The target is a bacterial nitroreductase family deazaflavin-dependent oxidoreductase.

Target sequence: MAAWDDEVIEEFRAGEGRVGGPFAGYDLLLLTTIGAKSGLPHTKPVMYRRDGDRLVIVASNAGAPRNPAWFHNLRAHPAVTVQVGVELFEADAEVIEPGPERDRLHAAMVAILPALAEYEHTAGRAVPVVALTRRPVGDAG

Starting binder sequence: KKDKKDKKDKKDKKEKKAYVKNILAIVKKAKLDDDVMKKLKKILAAFLKSGSNDVEEVIRKLAKVLAKAKNEPSNRIIAFLMITPDVELD

Predicted structure:
């Protein structure tokens, strides 16, 4: 895990989900996916927007030509763990197919990350949009 | 016989050019200070000239320059580079 990721995660946990500096004013979650090869947990801080009961994230990978590891992991294993604030819960990841829903969710993300639109315009391709839906607690009972 | 290696090299070079084009467009839109912009361009030019395809290492170098600037346009680019993608930084 990168040293910067460790620092952001540590601050996230110590500050009940708030992270300062360049990340001030952004909503962050901790996404834990299962490594597609290793089967081991892989935790990354990711910006999100709420959409009803769903949390929306994008796989921009900082303008890199390939999707991030967490995107490949959640494609292989859609059951993920999410932390928002102090709440830790299980969620199901869904990659949103092209269409009006994808466009609406993408526009909401561009509103807080204008660089996303500039990247996509220059690259001539779309970044994957992922929705996270919280699993109900207590169904084992 | 050797066609796969030549195709891979062409694909890698095309991807490096595309990445650099994408990042330049983002940073130019932010209208950063000339000093900061010069440093970012130097990093990207060195990447294009190198034999490396390690995009994550380049992202780390860009983020370090932007973090030292300590201003809103630089912070917004850092947020794009760091919050959304799965990258490693020192």
């Amino acid at each position: 895990m990168a040293a910067w990721d460790d620092e952001v995660i540590e601050e996230f946990r110590a500050g009940e989900g708030r992270v300062g500096g360049p990340f001030a004013g952004y909503d962050l979650l901790l996404l834990t996916t299962i490594g597609a090869k290793s089967g081991l947990p892989h935790t990354k801080p990711v910006m999100y927007r709420r959409d009803g009961d769903r949390l929306v994230i994008v796989a921009s990978n900082a303008g890199a030509p390939r999707n991030p590891a967490w995107f490949h992991n959640l494609r292989a294993h859609p059951a993920v763990t999410v932390q928002v604030g102090v709440e830790l819960f299980e969620a199901d990841a869904e990659v949103i197919e092209p269409g009006p829903e994808r466009d609406r969710l993408h526009a909401a993300m561009v509103a807080i990350l204008p660089a996303l639109a500039e990247y996509e315009h220059t690259a001539g391709r779309a970044v994957p949009v992922v929705a996270l839906t919280r699993r109900p607690v207590g169904d084992a009972g | 016989k050797k066609d796969k290696k030549d195709k891979k090299d062409k694909k890698d070079k095309k991807e490096k050019k595309a990445y650099v084009k994408n990042i330049l467009a983002i940073v130019k839109k932010a209208k950063l200070d000339d000093d900061v912009m010069k440093k970012l361009k130097k990093i990207l030019a060195a990447f294009l000239k190198s034999g490396s395809n390690d995009v994550e290492e380049v992202i780390r170098k860009l983020a370090k320059v932007l973090a030292k600037a300590k201003n809103e346009p630089s912070n917004r680019i850092i947020a794009f580079l760091m919050i959304t993608p799965d990258v490693e930084l020192d």

All structures and binding effects described here are computed, not measured.

## Variant 1: R60D + R76Q + I83L

In the starting binder, which is the initial working design, Arg60 has no steady partner, Arg76 rests on target Pro114 and Ile83 on target Phe23. Computationally, the binder carrying R60D + R76Q + I83L binds more tightly, and it becomes the working design.

The pose shifts. Asp60 hydrogen-bonds to the backbone of target Trp4, and Gln76 to target Tyr26 and the Ile112 backbone. Leu83 nestles among target Phe23, Tyr26, Leu28, Pro45 and Met47, pairing backbones with Met47. Fuller nonpolar packing and new hydrogen bonds may both help, but no single edit can be credited.

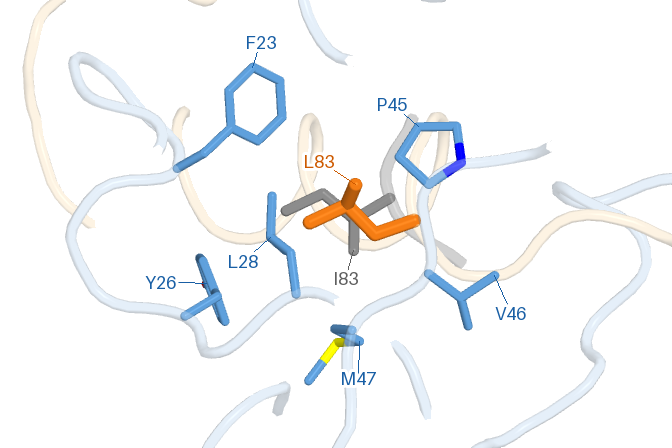
I83L beside target Phe23, Tyr26, Leu28, Pro45 and Met47, with the old side chain gray, the new one orange and the target blue. Only one of the repeated predictions is pictured each time, with dashes for its possible hydrogen bonds; the text goes by what most predictions agree on, which may be fewer bonds.

## Variant 2: E15I + K29M

On the binder's first helix, Glu15 forms a salt bridge with target Arg66, and Lys29 lies against target Glu118. The prediction for E15I + K29M is a looser binder than the working design, so both edits are dropped.

Met29 spreads over target Pro114, Ala115 and Glu118, but Ile15 only grazes target Pro65 and Arg66. Losing charges that complement the target plausibly costs more than the new packing returns.

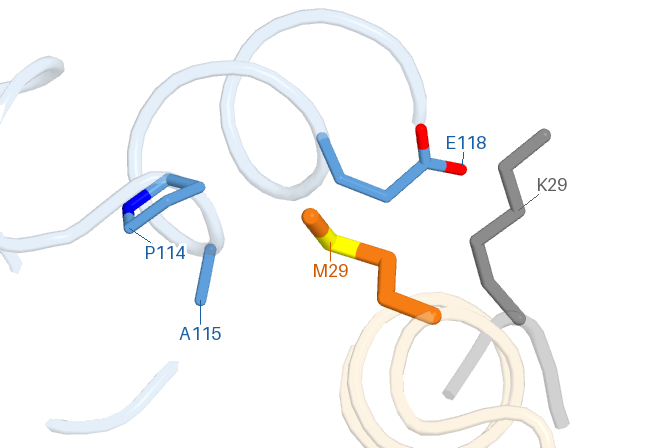
K29M with target Pro114, Ala115 and Glu118.

## Variant 3: Y19F

Binder Tyr19, also on the first helix, lies against target Gly63 and Ala64. Y19F is expected to leave binding about as it is, and is not kept.

Phe19 sits on target Ala62 and Gly63. The ring still covers the same loop, which suggests that the hydroxyl adds little.

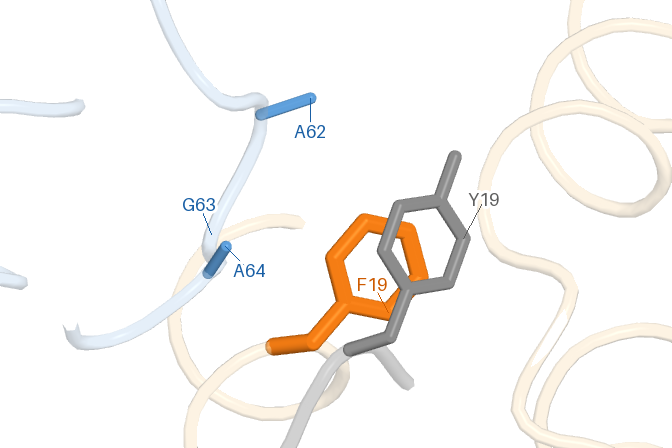
Y19F with target Ala62, Gly63 and Ala64.

## Variant 4: A79I

Ala79, on the binder's fourth helix, touches target Tyr26. Computationally, the binder carrying A79I binds comparably to the working design, which stays unchanged.

Ile79 also reaches target Phe23, Met47 and Leu113, but binder Gln76 loses its hydrogen bonds and binder Leu83 leaves Tyr26. The larger side chain seems to gain packing at its neighbors' expense.

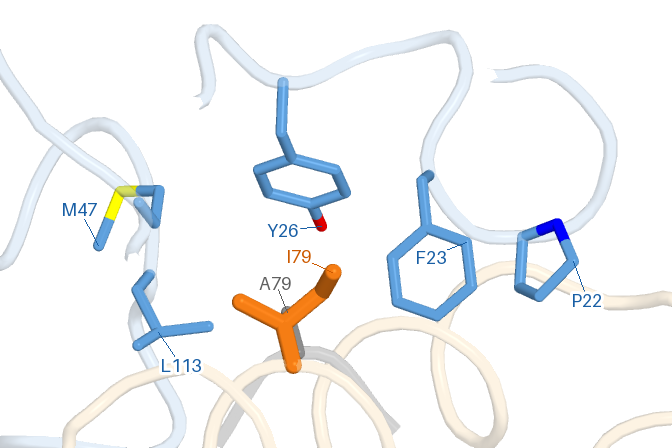
A79I with target Phe23, Tyr26, Met47 and Leu113.

## Variant 5: T84G

Thr84, in the binder's C-terminal loop, contacts target Met47 and Val58 and hydrogen-bonds along target Ser60, Asn61 and Ala62. The modelled T84G variant is likely on par with the working design and is set aside.

Gly84 scarcely meets the target, while binder Asp86 gains contact with target Lys44 and a backbone hydrogen bond to Asn61. The loop may compensate by settling differently.

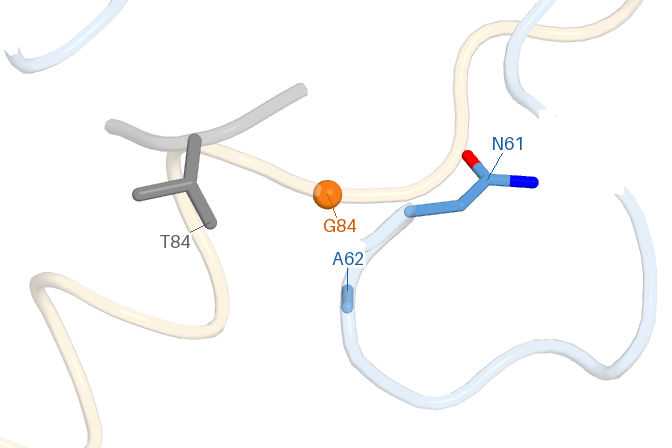
T84G near target Asn61 and Ala62, with the old binder laid onto the new pose.

## Variant 6: D60N + A79L + F80Y

Binder Asp60 hydrogen-bonds to the target's Trp4 backbone, and Ala79 touches target Tyr26. Phe80, on the fourth helix, sits among target Ser60, Gly63, Leu113, Ala115, Leu116 and Tyr119. D60N + A79L + F80Y is expected to weaken binding greatly and is discarded.

No reliable pose emerges, so there are no new contacts to interpret. Enlarging adjacent interface residues could crowd the site, but the cause cannot be assigned.

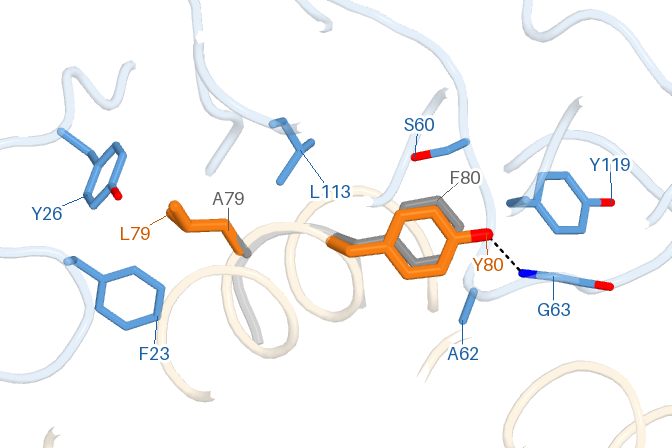
A79L + F80Y with target Phe23, Tyr26, Ser60, Gly63, Leu113 and Tyr119.

## Variant 7: E88A

Glu88, in the binder's terminal loop, only brushes target His42. Computationally, the binder carrying E88A binds about as well as the working design, and the edit is not adopted.

Ala88 lightly touches target His42 and Ala69. The glutamate apparently contributes little at this edge.

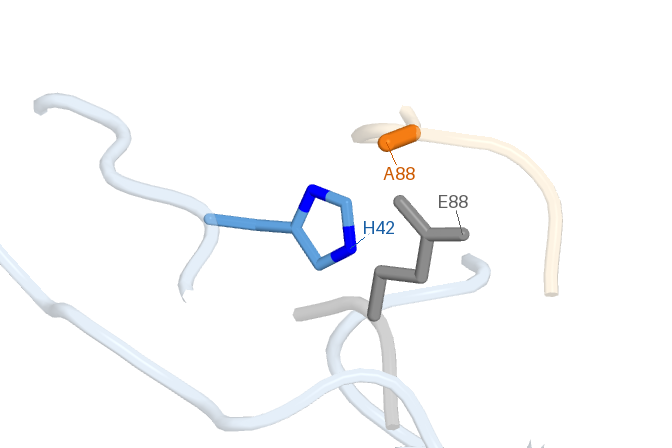
E88A near target His42, with the old binder laid onto the new pose.

## Variant 8: L83Y

Binder Leu83 occupies the nonpolar patch of target Phe23, Tyr26, Leu28, Pro45 and Met47. L83Y gives a binder predicted to match the working design, so leucine stays.

Tyr83 keeps the backbone pairing with target Met47 and reaches Val8 and Val46, but gives up Tyr26. The patch seems to accept a ring, exchanging some contacts for others.

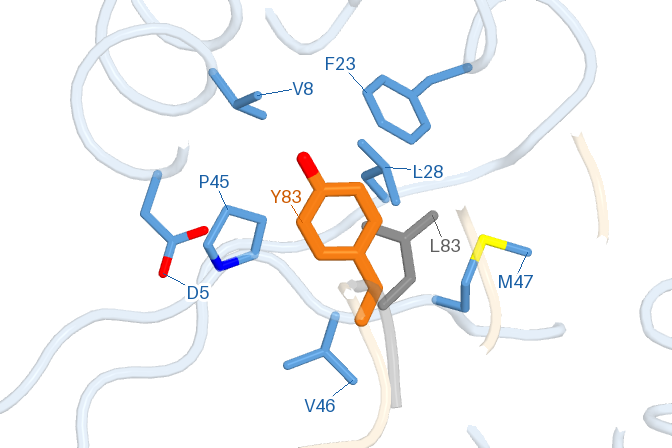
L83Y with target Val8, Phe23, Leu28, Pro45, Val46 and Met47.

## Variant 9: E15Q + Q76W + D90H

Binder Glu15 pairs with target Arg66, Gln76 hydrogen-bonds to target Tyr26 and the Ile112 backbone, and the terminal Asp90 hydrogen-bonds to target Ser38. E15Q + Q76W + D90H is expected to weaken binding severely, and none of it is carried forward.

The complex cannot be modelled with confidence. The lost salt bridge and the bulk of tryptophan are both plausible causes, and a role for His90 cannot be excluded.

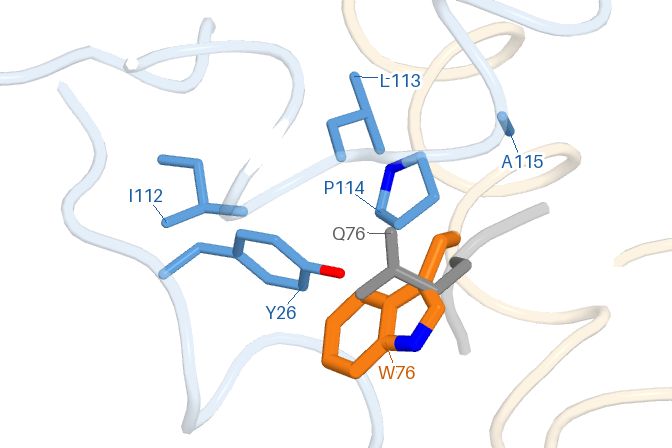
Q76W with target Tyr26, Ile112, Leu113, Pro114 and Ala115, the variant laid onto the earlier design's pose.

## Variant 10: E88S

Binder Glu88 still makes only glancing contact with target His42. Computationally, the binder carrying E88S compares favorably with the working design and replaces it.

The Ser88 backbone hydrogen-bonds to target His42, and binder Ile59 gains contact with target Ala62. Alanine could offer the same backbone bond yet brought no predicted gain, so these contacts do not fully explain the result.

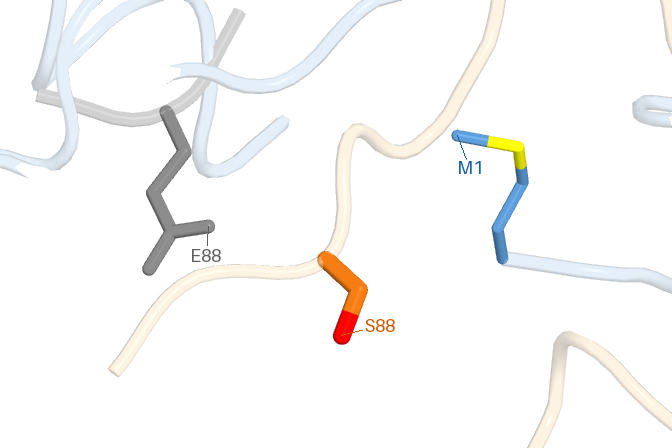
E88S with target Met1, the old binder laid onto the new pose.

## Variant 11: P85A

Pro85, in the binder's terminal loop, rests on target Lys44 and Val46, and its backbone hydrogen-bonds to target Trp70. The P85A variant is predicted to be the tighter binder and becomes the working design.

The Ala85 backbone bonds to target Lys44 instead. Binder Asn22 gains a hydrogen bond to the target's Gly63 backbone, while the third helix loses some contact with target Trp4, including the Asp60 bond. Removing proline's rigid ring may let the loop and first helix seat better.

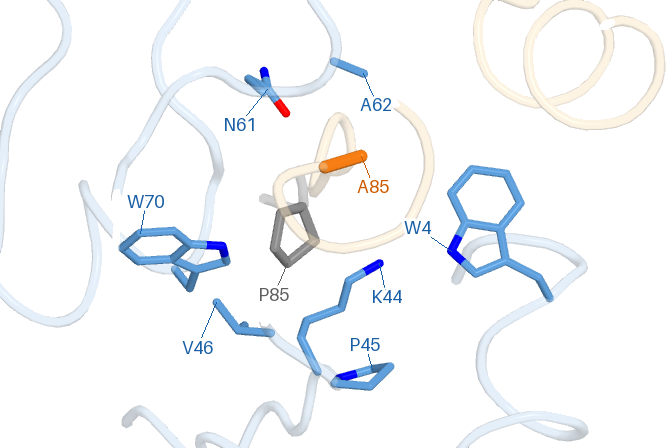
P85A with target Lys44, Pro45, Val46, Asn61 and Trp70.

## Variant 12: F80Y

Binder Phe80 is surrounded by target Ser60, Ala62, Gly63, Leu113, Ala115, Leu116 and Tyr119. F80Y is expected to weaken binding greatly, so phenylalanine stays.

Tyr80 keeps most of these neighbors and even hydrogen-bonds to the target's Gly63 backbone, but binder Lys21 and Asn22 lose touch with target Thr122 and Tyr119. This largely nonpolar pocket probably accommodates a hydroxyl poorly. The same edit may account for much of the predicted loss in variant 6.

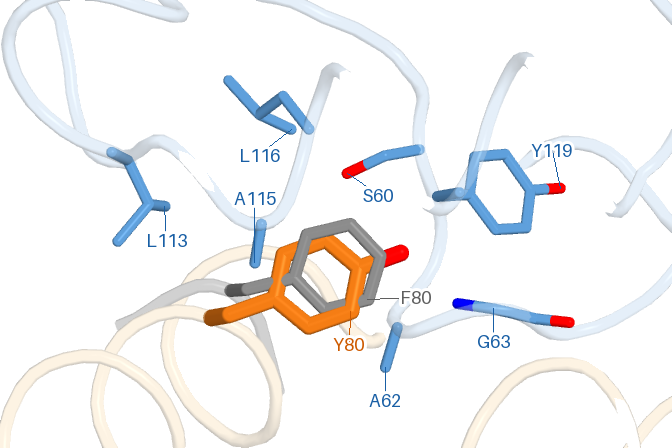
F80Y with target Ser60, Ala62, Gly63, Leu113, Ala115, Leu116 and Tyr119.

## Variant 13: T84G + V87F

Binder Thr84 now touches target Met47 and hydrogen-bonds to Ser60, Asn61 and Ala62, while binder Val87 skims target Asn61 and Ala64. Computationally, the binder carrying T84G + V87F binds more tightly, and both edits enter the working design.

The Gly84 backbone bonds to target Pro45 and Trp70, and Phe87 lies against target Asn61 and Ala64. Binder Asp86 gains a salt bridge with target Lys44, although binder Leu83 and Ala85 lose backbone bonds. T84G alone was neutral in an earlier design, so the gain may come from the new ring, or from glycine's flexibility in the altered loop.

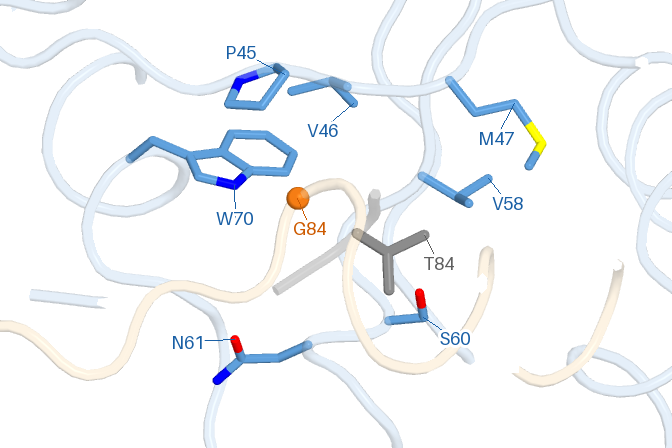
T84G with target Pro45, Met47, Val58, Ser60, Asn61 and Trp70.

## Variant 14: Y19F

Binder Tyr19 now hydrogen-bonds to the target's Ala62 backbone as well as covering Gly63 and Ala64. By prediction, Y19F is on par with the working design, and it is not kept.

Phe19 retains only the contact with target Ala64. The hydrogen bond seems to bring little net benefit, perhaps because water serves its partners equally well.

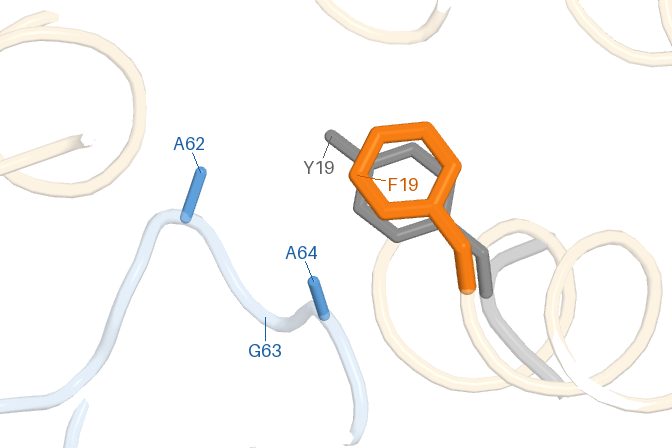
Y19F with target Ala62, Gly63 and Ala64.

## Variant 15: A18E + Y19F

Binder Ala18 has no steady target contact, and neighboring Tyr19 lies on the target's Ala62 to Ala64 loop. A18E + Y19F is expected to leave binding essentially unchanged and is set aside.

Glu18 just reaches target Pro65, and Phe19 again rests on Ala64. The new charge finds no partner, which may explain its lack of effect.

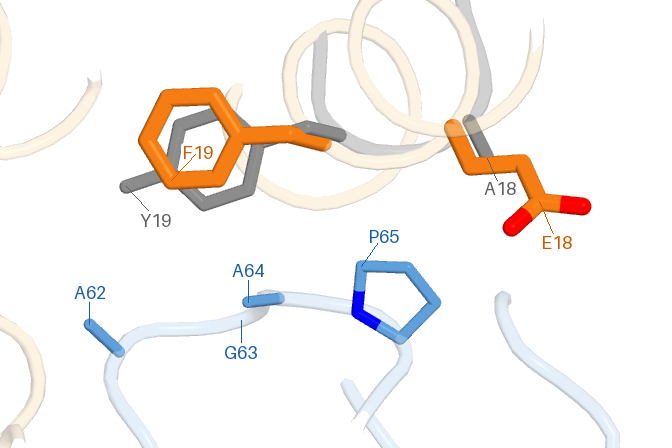
A18E + Y19F with target Ala62, Gly63, Ala64 and Pro65.

## Variant 16: A18E + Y19F + L89E

Neither binder Ala18 nor Leu89, near the C-terminus, steadily touches the target, while Tyr19 contacts target Ala62, Gly63 and Ala64. Computationally, the binder carrying A18E + Y19F + L89E binds comparably to the working design, which stands.

Glu18 leans on target Pro65, Phe19 on Ala64, and Glu89 merely grazes target Lys37. Neither glutamate forms a salt bridge, suggesting that these positions are too peripheral to matter much.

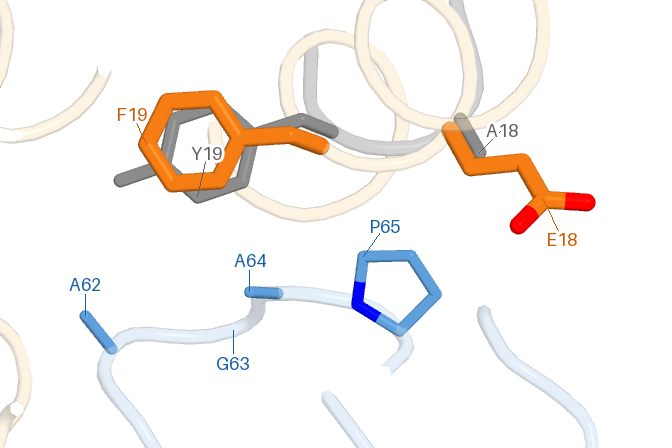
A18E + Y19F with target Ala62, Gly63, Ala64 and Pro65.

## What the predictions favor

The best design is variant 13, which carries R60D + R76Q + I83L + T84G + P85A + V87F + E88S. It has a confidently modelled interface and is predicted to bind far better than the starting binder.

Final binder sequence: KKDKKDKKDKKDKKEKKAYVKNILAIVKKAKLDDDVMKKLKKILAAFLKSGSNDVEEVIDKLAKVLAKAKNEPSNQIIAFLMLGADFSLD

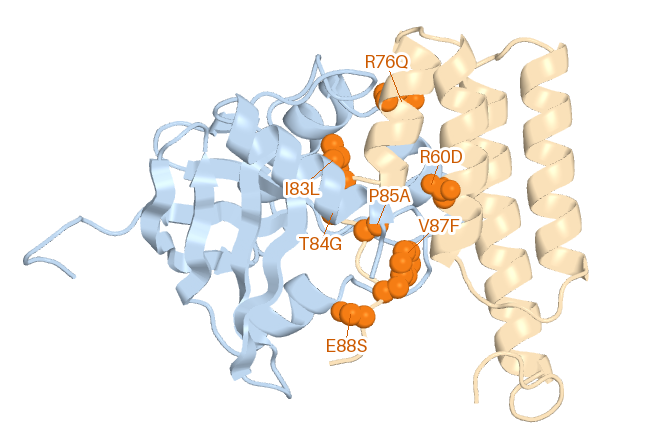
The whole final complex, with the target pale blue, the binder pale orange and the side chains that differ from the start as orange spheres.

The predictions favor a nonpolar center. Binder position 80 needs phenylalanine, rather than tyrosine, in the pocket between the target's Ser60 to Gly63 loop and its Leu113 to Tyr119 stretch. Leucine or tyrosine at binder position 83 suits the patch around target Phe23 and Leu28. Binder Ile78 and Met82 also cover Phe23, and alanine suffices at 79.

In the binder's terminal loop, the favored combination is small residues at 84, 85 and 88, with phenylalanine at 87 against target Asn61 and Ala64. Binder Asp86, never edited, appears to anchor this loop through target His42, Lys44 and Trp70. On the first helix, Glu15 complements target Arg66, and either tyrosine or phenylalanine serves at 19.

The clearest things to avoid are a hydroxyl on the ring at binder position 80 and a return to proline at 85. Removing the acid at 15 or placing tryptophan at 76 also looks risky, although both were tested only alongside other edits. Extra bulk at 79 and added acids at 18 and 89 bring no predicted gain.